# Substitutions in a minibinder against a DUF2383 protein

Our target was a DUF2383 domain-containing protein from Flavobacteriaceae: MSNYTEEITDKLNDIIEKNIDAQKGFEKAAENADSNGLKNYFKEKATERQKFTHDLKQEVNYMGEDAEDSGSLTGTAHRTWMDVKALFSAADDESMLEESIRGEKSAVEEYREVLKHDLPIATVKILEEQLLKIEDGLLEIKTLEDLVD

The starting design was an 85-residue minibinder: NAEEDAFFSIVRASIRYMRRGREPKRALRAAAEQAIAEGNDEEREVGRLLLEELDKDPADEWASLEEFRRRVKEMVKRVRRRLRQ

A model of the two together, with the target as the first chain:
């Protein structure tokens, strides 16, 4: 039991950390974007990632209610889906969109990889719902990139 | 600029229609109609022009998400030219 729960919790915490980084990336992108439409898009994606993080933290807390682990989600540097430094340095909206697309593709890949594992049904449902939203957002951002002149 | 914002708004609405099961071409049509009904002045004008381009498109349906992207990109280019005349 504890080894299975620890393994699942580790996977969820990795995704939580990366969603927090993605939120920061989208917030920076919203700040730097020239287009109001893109600013609104990035703000909505940042809010979406904040909600993803919230929902996943509740799953982790439910699984680890006998132990304090809230601090493990802060101050840890790991590989990120979205390179926040690259977004901060983006020269124009097109470059910003390209990095966002790269990051979202990486997020899709990691969600799919985690979903290959044996997970509680409630966890699977949350991850599948989030993955669908990321995939819809990826179509959206690719289409918006097509429209940037 | 308001033109680009209108295109973004309509494209994003199209994707919401497709998520609810609407066929991609019909999803763009529904989004353009919504922009005409509920949008600001720029969204209404862009919506009307997109409907005209959709009526000219010979396909009954668009078969894939990649086709949606390609067709939308081409239509937006044509609408931009019309807006700039």
């Amino acid at each position: 039991m504890s080894n299975y729960t620890e393994e699942i919790t580790d996977k969820l915490n990795d995704i939580i950390e990366k969603n927090i980084d993605a939120q920061k990336g989208f917030e920076k992108a919203a700040e730097n974007a020239d287009s109001n439409g893109l600013k609104n898009y990035f703000k909505e994606k940042a809010t979406e990632r904040q909600k993803f993080t919230h929902d996943l933290k509740q799953e982790v807390n439910y699984m680890g209610e006998d132990a304090e682990d809230s601090g493990s989600l802060t101050g840890t540097a790991h590989r990120t889906w979205m390179d926040v430094k690259a977004l901060f340095s983006a020269a124009d909206d097109e470059s910003m969109l390209e990095e966002s697309i790269r990051g979202e593709k990486s997020a899709v890949e990691e969600y799919r990889e985690v979903l290959k594992h044996d997970l509680p049904i409630a966890t699977v449902k949350i991850l599948e719902e989030q993955l669908l939203k990321i995939e819809d957002g990826l179509l959206e951002i690719k289409t918006l990139e097509d429209l940037v002149d | 600029n308001a033109e680009e914002d209108a295109f973004f708004s309509i494209v994003r609405a199209s994707i919401r229609y497709m998520r609810r099961g609407r066929e991609p071409k019909r999803a763009l049509r529904a989004a353009a109609e919504q922009a005409i009904a509920e949008g600001n002045d720029e969204e209404r004008e862009v919506g009307r022009l997109l409907l005209e381009e959709l009526d000219k498109d010979p396909a009954d349906e668009w078969a894939s998400l990649e086709e949606f992207r390609r067709r939308v990109k081409e239509m937006v280019k044509r609408v931009r030219r019309r807006l700039r005349q």

Let me begin with the site. It joined two mostly helical stretches of the target, Ser35 to Glu44 and Asp136 to Val148, and offered several leucines alongside acidic side chains. The binder met it with helices 1 and 4.

Every structure and effect I describe was predicted by a structural model, and is plausible but untested by experiment. Each mutant was built from, and compared with, the best design so far, which I will call the parent.

## 1. Ile15Leu and Arg19Ser

In terms of predicted binding, Ile15Leu with Arg19Ser was neither a gain nor a loss, so the parent stayed. On helix 1, Ile15 had rested against target Leu139 and Glu140, whereas leucine reached only Glu140. Serine gave up the salt bridge to target Asp136, which suggested that this bridge was dispensable.

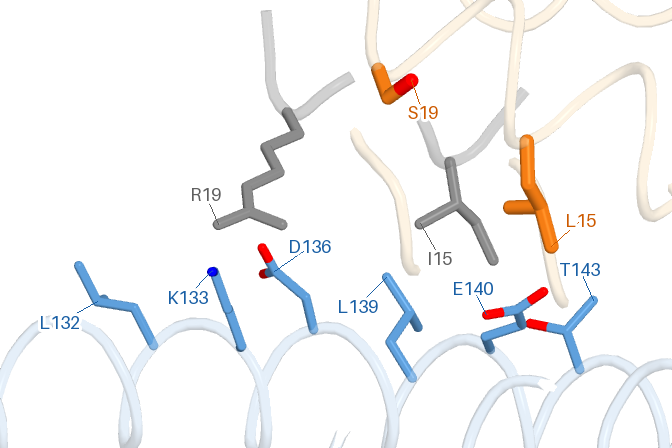
Ile15Leu and Arg19Ser near target Asp136, Leu139 and Glu140, with old side chains gray, new ones orange and target residues blue. These views use one predicted model apiece and draw its polar contacts as dashes; only those that persist from model to model count as bonds in the text.

## 2. Val11Tyr

With Val11Tyr swapped in, the design ended up a weaker predicted binder. Valine had nestled against target Thr143 and Leu147, but the tyrosine could not be placed reliably. Its ring was probably too large for this spot on helix 1.

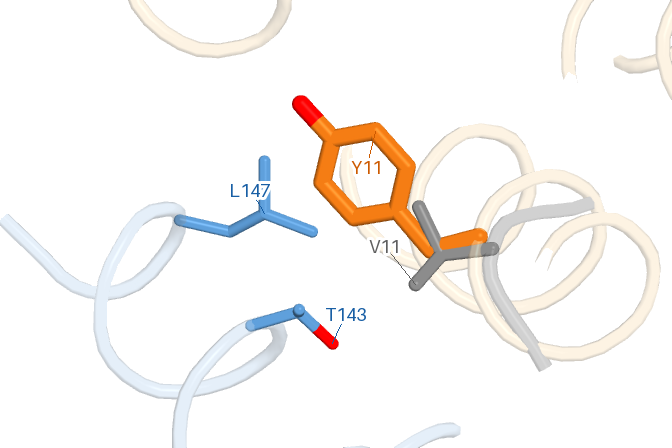
Val11Tyr beside target Thr143 and Leu147.

## 3. Phe8Ile

Computationally, the binder carrying Phe8Ile bound more favorably than the parent, and took its place. The helix 1 phenylalanine had touched target Gly37, Leu38, Leu144 and Leu147. Isoleucine kept all but Leu147, while binder Glu4 gained contact with target Val148 and some packing on target Leu139 was lost. A compact, branched side chain may have fitted this nonpolar patch better than a ring.

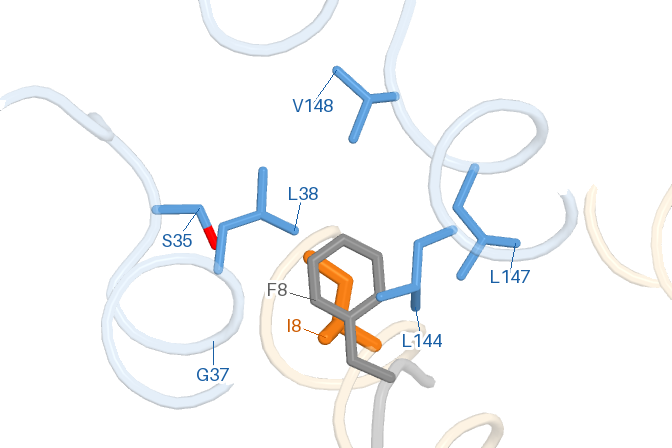
Phe8Ile among target Gly37, Leu38, Leu144 and Leu147.

## 4. Glu4Asp and Arg69His

In the presence of Glu4Asp and Arg69His, modelled binding appeared greatly diminished. On helix 4, histidine traded arginine's salt bridge to target Asp146 for a hydrogen bond. On helix 1, the shorter aspartate only grazed target Val148, where glutamate had packed. Losing the charge pair was a plausible cause, though either substitution could have contributed.

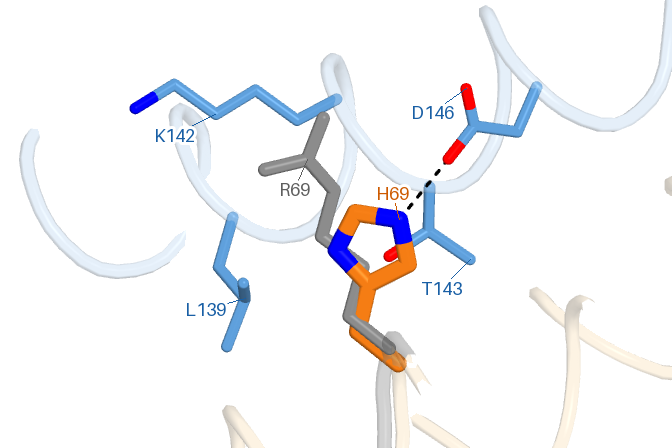
Arg69His near target Lys142, Thr143 and Asp146.

## 5. Phe7Ser and Lys73Asp

For predicted binding, Phe7Ser with Lys73Asp was a step backward. Serine on helix 1 scarcely reached target Leu147, which the phenylalanine had covered. On helix 4, Asp73 stayed against target Asp146, but a salt bridge had become a meeting of two acids. Both changes may have hurt.

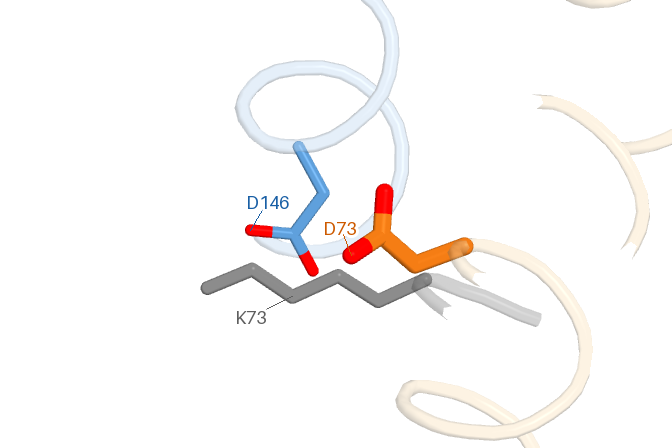
Lys73Asp beside target Asp146.

## 6. Glu4Val and Arg19His

Swapping in Glu4Val and Arg19His left a design expected to bind much like the parent, which was retained. Valine removed a negative charge near target Asp93 but only brushed target Ser35 and Val148. Histidine lost the salt bridges to target Asp136 and Glu140. Once again, binder Arg19 seemed to matter little, unless the two effects cancelled.

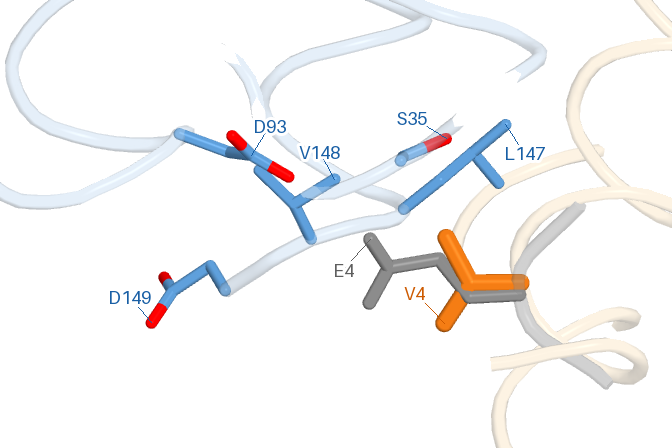
Glu4Val near target Ser35, Asp93 and Val148.

## 7. Leu65Lys and Arg69Tyr

By computation, the mutant carrying Leu65Lys and Arg69Tyr bound less favorably than the parent. Both sat on helix 4. Lysine exchanged contact with target Leu139 for a salt bridge to target Asp136, while tyrosine lay against target Leu139, Glu140 and Thr143. These gains apparently did not repay the losses, which included the bridge to target Asp146 and binder Asp5's hydrogen bond to target Gly37.

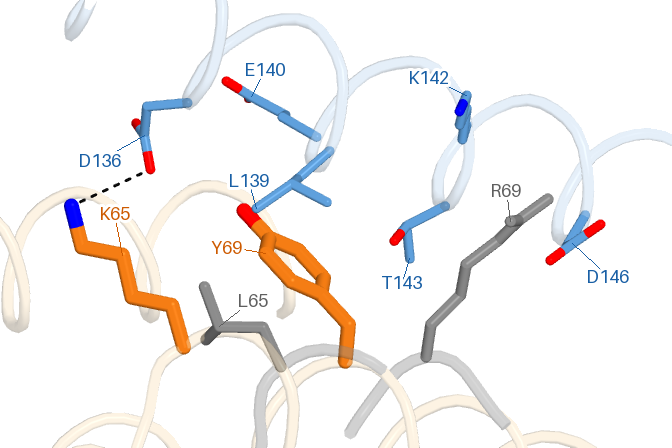
Arg69Tyr and Leu65Lys near target Asp136, Leu139, Thr143 and Asp146.

## 8. Val11Ile and Arg80Lys

With Val11Ile and Arg80Lys present, predicted binding fell sharply. Isoleucine kept target Thr143 but lost Leu147. On helix 4, Arg80 had hydrogen-bonded to the backbone of target Leu147 and paired with target Asp149, and lysine, despite its matching charge, did neither. Two conservative substitutions thus loosened contact with the same leucine, and I cannot separate their costs.

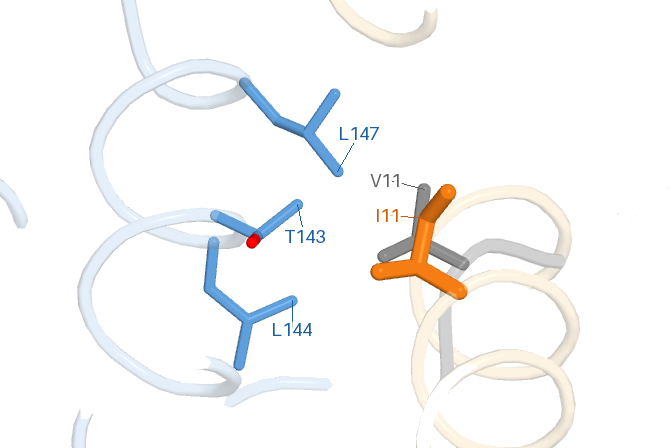
Val11Ile near target Thr143, Leu144 and Leu147.

## 9. Glu4Tyr and Arg80Leu

In terms of computed binding, Glu4Tyr with Arg80Leu was a long step backward. Tyrosine leaned on target Leu147 instead of Val148, and leucine made no lasting contact with the target. Losing Arg80's polar interactions may have mattered again, but so may the bulky ring at position 4.

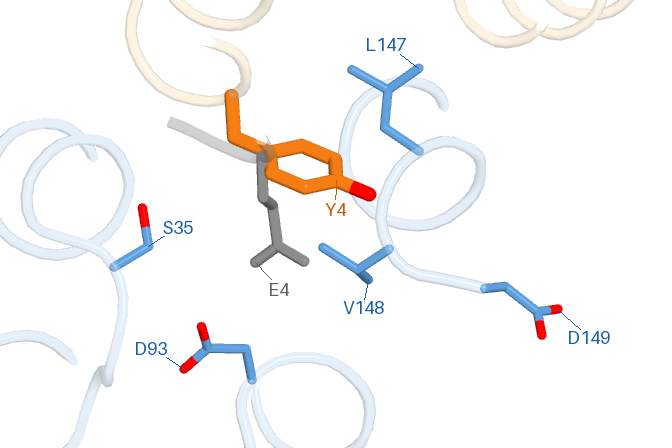
Glu4Tyr near target Leu147, Val148 and Asp149.

## 10. Arg12Glu and Lys73Asn

Once Arg12Glu and Lys73Asn were swapped in, the design was predicted to bind far more weakly. On helix 1, Arg12 had lain against target Tyr41 and Leu144 and bridged to target Glu44 and Glu140, while binder Lys73 had paired with target Asp146. Neither replacement had a dependable position. My inference is that removing two positive charges and adding an acid suited this acidic surface poorly.

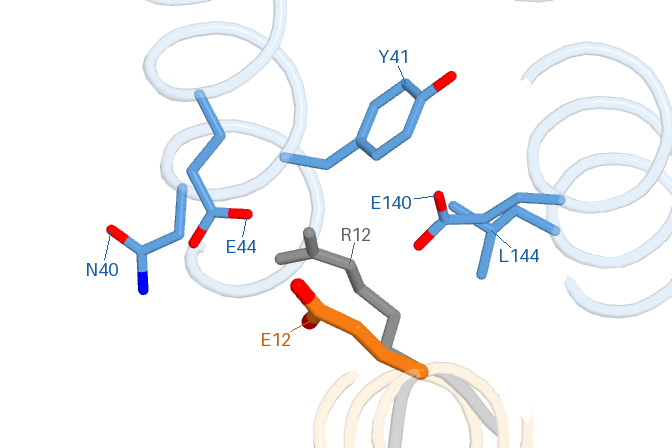
Arg12Glu, laid onto the parent's pose, near target Tyr41, Glu44 and Glu140.

## 11. Arg69Tyr

Computationally, the binder carrying Arg69Tyr alone bound far less favorably than the parent. Arginine had touched target Lys142 and formed a salt bridge with target Asp146, whereas the tyrosine's placement was uncertain. Here the cost belonged to position 69, probably through the lost charge pair. Leu65Lys may have softened that cost in mutant 7.

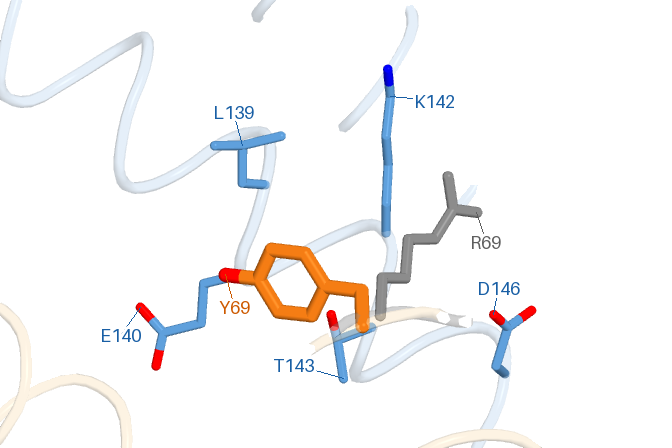
Arg69Tyr near target Lys142, Thr143 and Asp146.

## 12. Glu4Leu and Asp5Lys

In the presence of Glu4Leu and Asp5Lys, modelled binding appeared enhanced, and this mutant became the parent. Early in helix 1, leucine met target Leu38 and removed the like charge near target Asp93. Lysine rested on target Gly37, giving up aspartate's hydrogen bonds to target Ser35, Asn36 and Gly37. Added nonpolar contact and a less negative binder could both have helped.

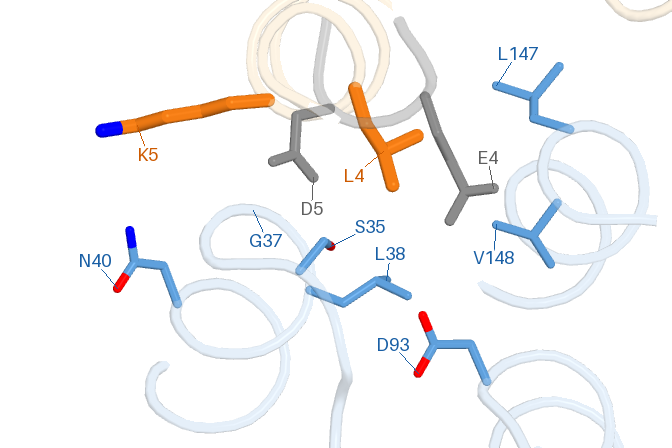
Glu4Leu and Asp5Lys near target Ser35, Gly37, Leu38 and Asp93.

## 13. Ile8Tyr

For predicted binding, Ile8Tyr was a major setback. Isoleucine had fitted among target Gly37, Leu38, Tyr41 and Leu144, but no trustworthy arrangement emerged for tyrosine. Together with the earlier phenylalanine, this suggested a patch with little room for a ring, and perhaps no partner for a hydroxyl.

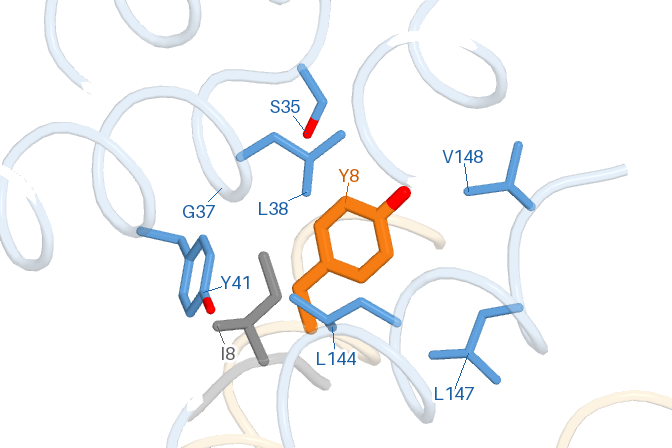
Ile8Tyr among target Gly37, Leu38, Tyr41 and Leu144.

## 14. Lys5Asp and Ile15Tyr

Swapping in Lys5Asp and Ile15Tyr gave a stronger predicted binder, and both were carried forward. The restored aspartate hydrogen-bonded to target Ser35 and the Gly37 backbone. Tyrosine spread across target Leu139, Glu140 and Thr143, with hydrogen bonds to the Leu139 backbone and to Thr143. Meanwhile, binder Leu4 shifted from target Leu38 to Leu147, and binder Arg12 lost its bridge to target Glu140. Neither substitution could claim the gain alone.

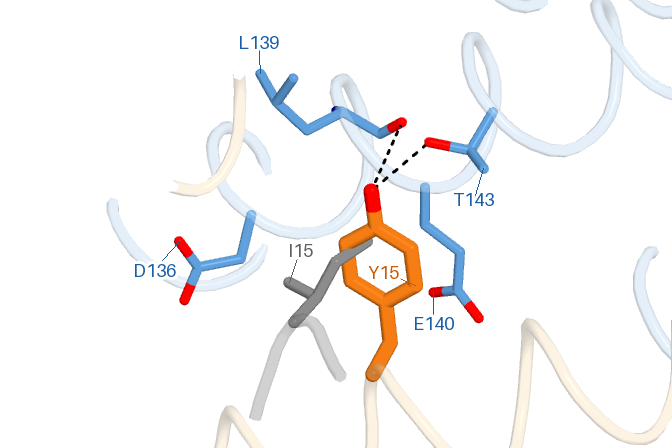
Ile15Tyr near target Leu139, Glu140 and Thr143.

## 15. Tyr15Phe and Arg69Leu

By computation, the mutant carrying Tyr15Phe and Arg69Leu bound less well than the parent. Phenylalanine preserved the ring's packing but, lacking a hydroxyl, lost its hydrogen bonds. Leucine still touched target Thr143 but lost target Lys142 and the bridge to Asp146. The earlier results at position 69 made that bridge a likely explanation.

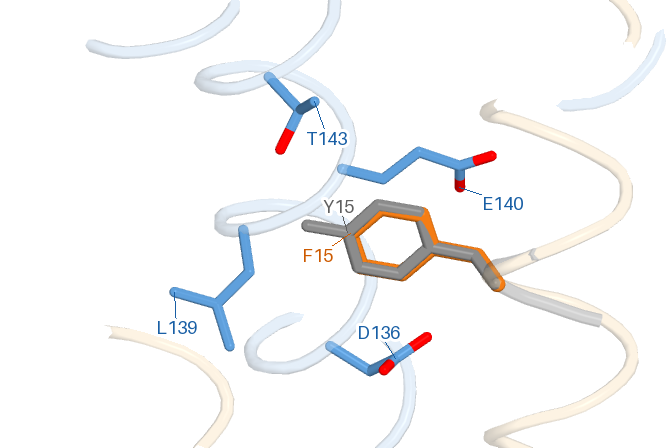
Tyr15Phe near target Leu139, Glu140 and Thr143.

## 16. Phe68Leu

With Phe68Leu present, predicted binding appeared essentially unaffected, and the parent stayed. This helix 4 ring had only skimmed target Thr143, and leucine made no consistent contact, so there was probably little to lose.

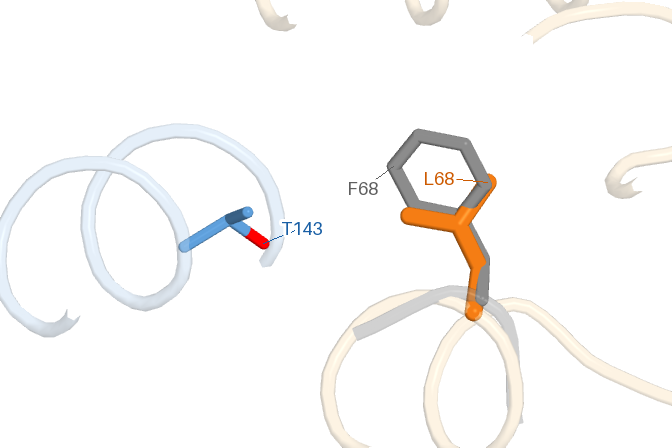
Phe68Leu near target Thr143.

## 17. Asp5Glu and Arg80Met

In terms of modelled binding, Asp5Glu with Arg80Met came out about level with the parent and was not kept. Glutamate preserved the hydrogen bonds to target Ser35 and Gly37 and added one to the Asn36 backbone. Methionine lost the bond to target Leu147, while binder Arg12 gained contacts with target Gly37 and Asn40. Either the gains offset the loss, or Arg80 mattered less than mutants 8 and 9 had suggested.

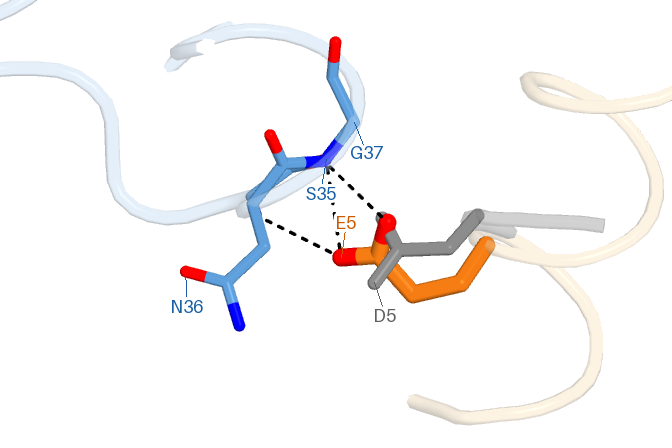
Asp5Glu beside target Ser35, Asn36 and Gly37.

## 18. Tyr15Phe and Leu65Val

With Tyr15Phe and Leu65Val swapped in, the design was expected to bind about as well as the parent, which stayed in place. Valine still reached target Leu139, and phenylalanine again kept the packing without the hydrogen bonds. The hydroxyl therefore seemed to add little, which pointed toward Arg69Leu as the main cost in mutant 15.

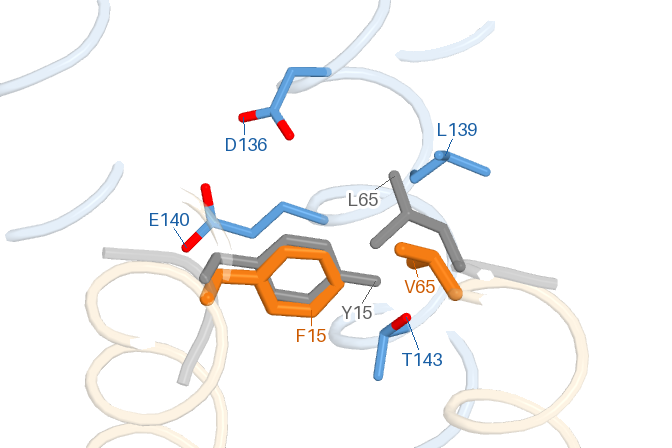
Tyr15Phe and Leu65Val near target Leu139, Glu140 and Thr143.

## 19. Asp5Ser

Computationally, the binder carrying Asp5Ser bound less favorably than the parent. Serine made the same hydrogen bonds to target Ser35 and the Gly37 backbone, so the contacts did not explain the decline.

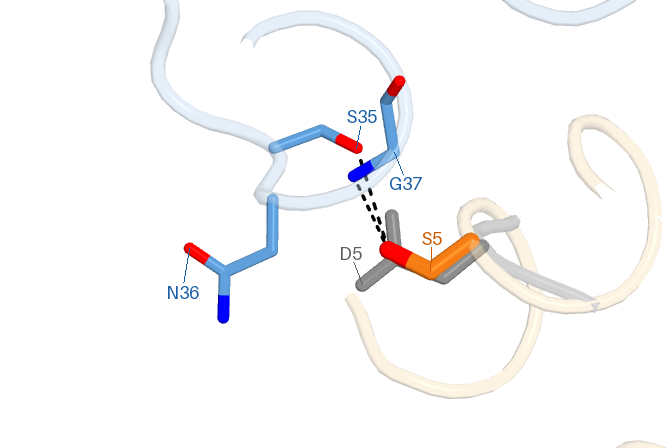
Asp5Ser beside target Ser35, Asn36 and Gly37.

## What the target wanted

The best design was mutant 14, with Glu4Leu, Phe8Ile and Ile15Tyr relative to the start: NAELDAFISIVRASYRYMRRGREPKRALRAAAEQAIAEGNDEEREVGRLLLEELDKDPADEWASLEEFRRRVKEMVKRVRRRLRQ

It was predicted to bind far better than the starting design, and its interface was modelled with confidence.

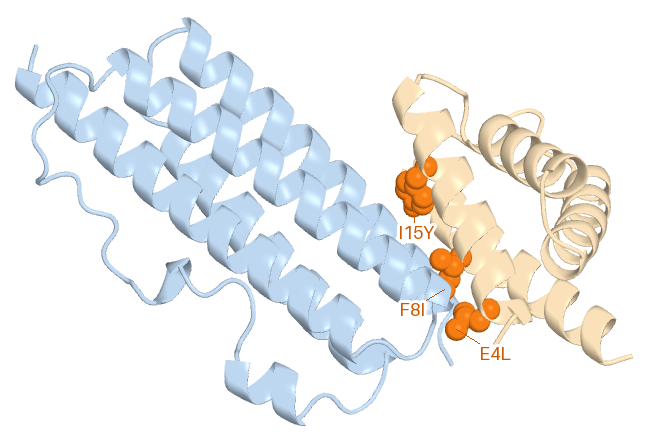
The final complex, with the target pale blue, the binder pale orange and the side chains that differ from the start as orange spheres.

So what did the predictions favor? On binder helix 1, they favored compact nonpolar side chains, Ile8 and Val11, against target Leu38, Leu144 and Leu147. Leucine at position 4 and an aromatic ring at 15 extended that surface, although each arrived with a second substitution. At position 5, facing target Ser35 and Gly37, aspartate did better than serine, while glutamate and lysine were tolerated in paired changes.

Around this core, the predictions favored positive charges facing the target's acids, most clearly binder Arg69 against target Asp146. Support for binder Arg12 and Lys73 came only from double mutants, and the case for Arg80 was mixed. Binder positions 19 and 68 seemed forgiving. The things to avoid were tyrosine at 8 or 11, the loss of arginine at 69, and probably acids at 12 or 73.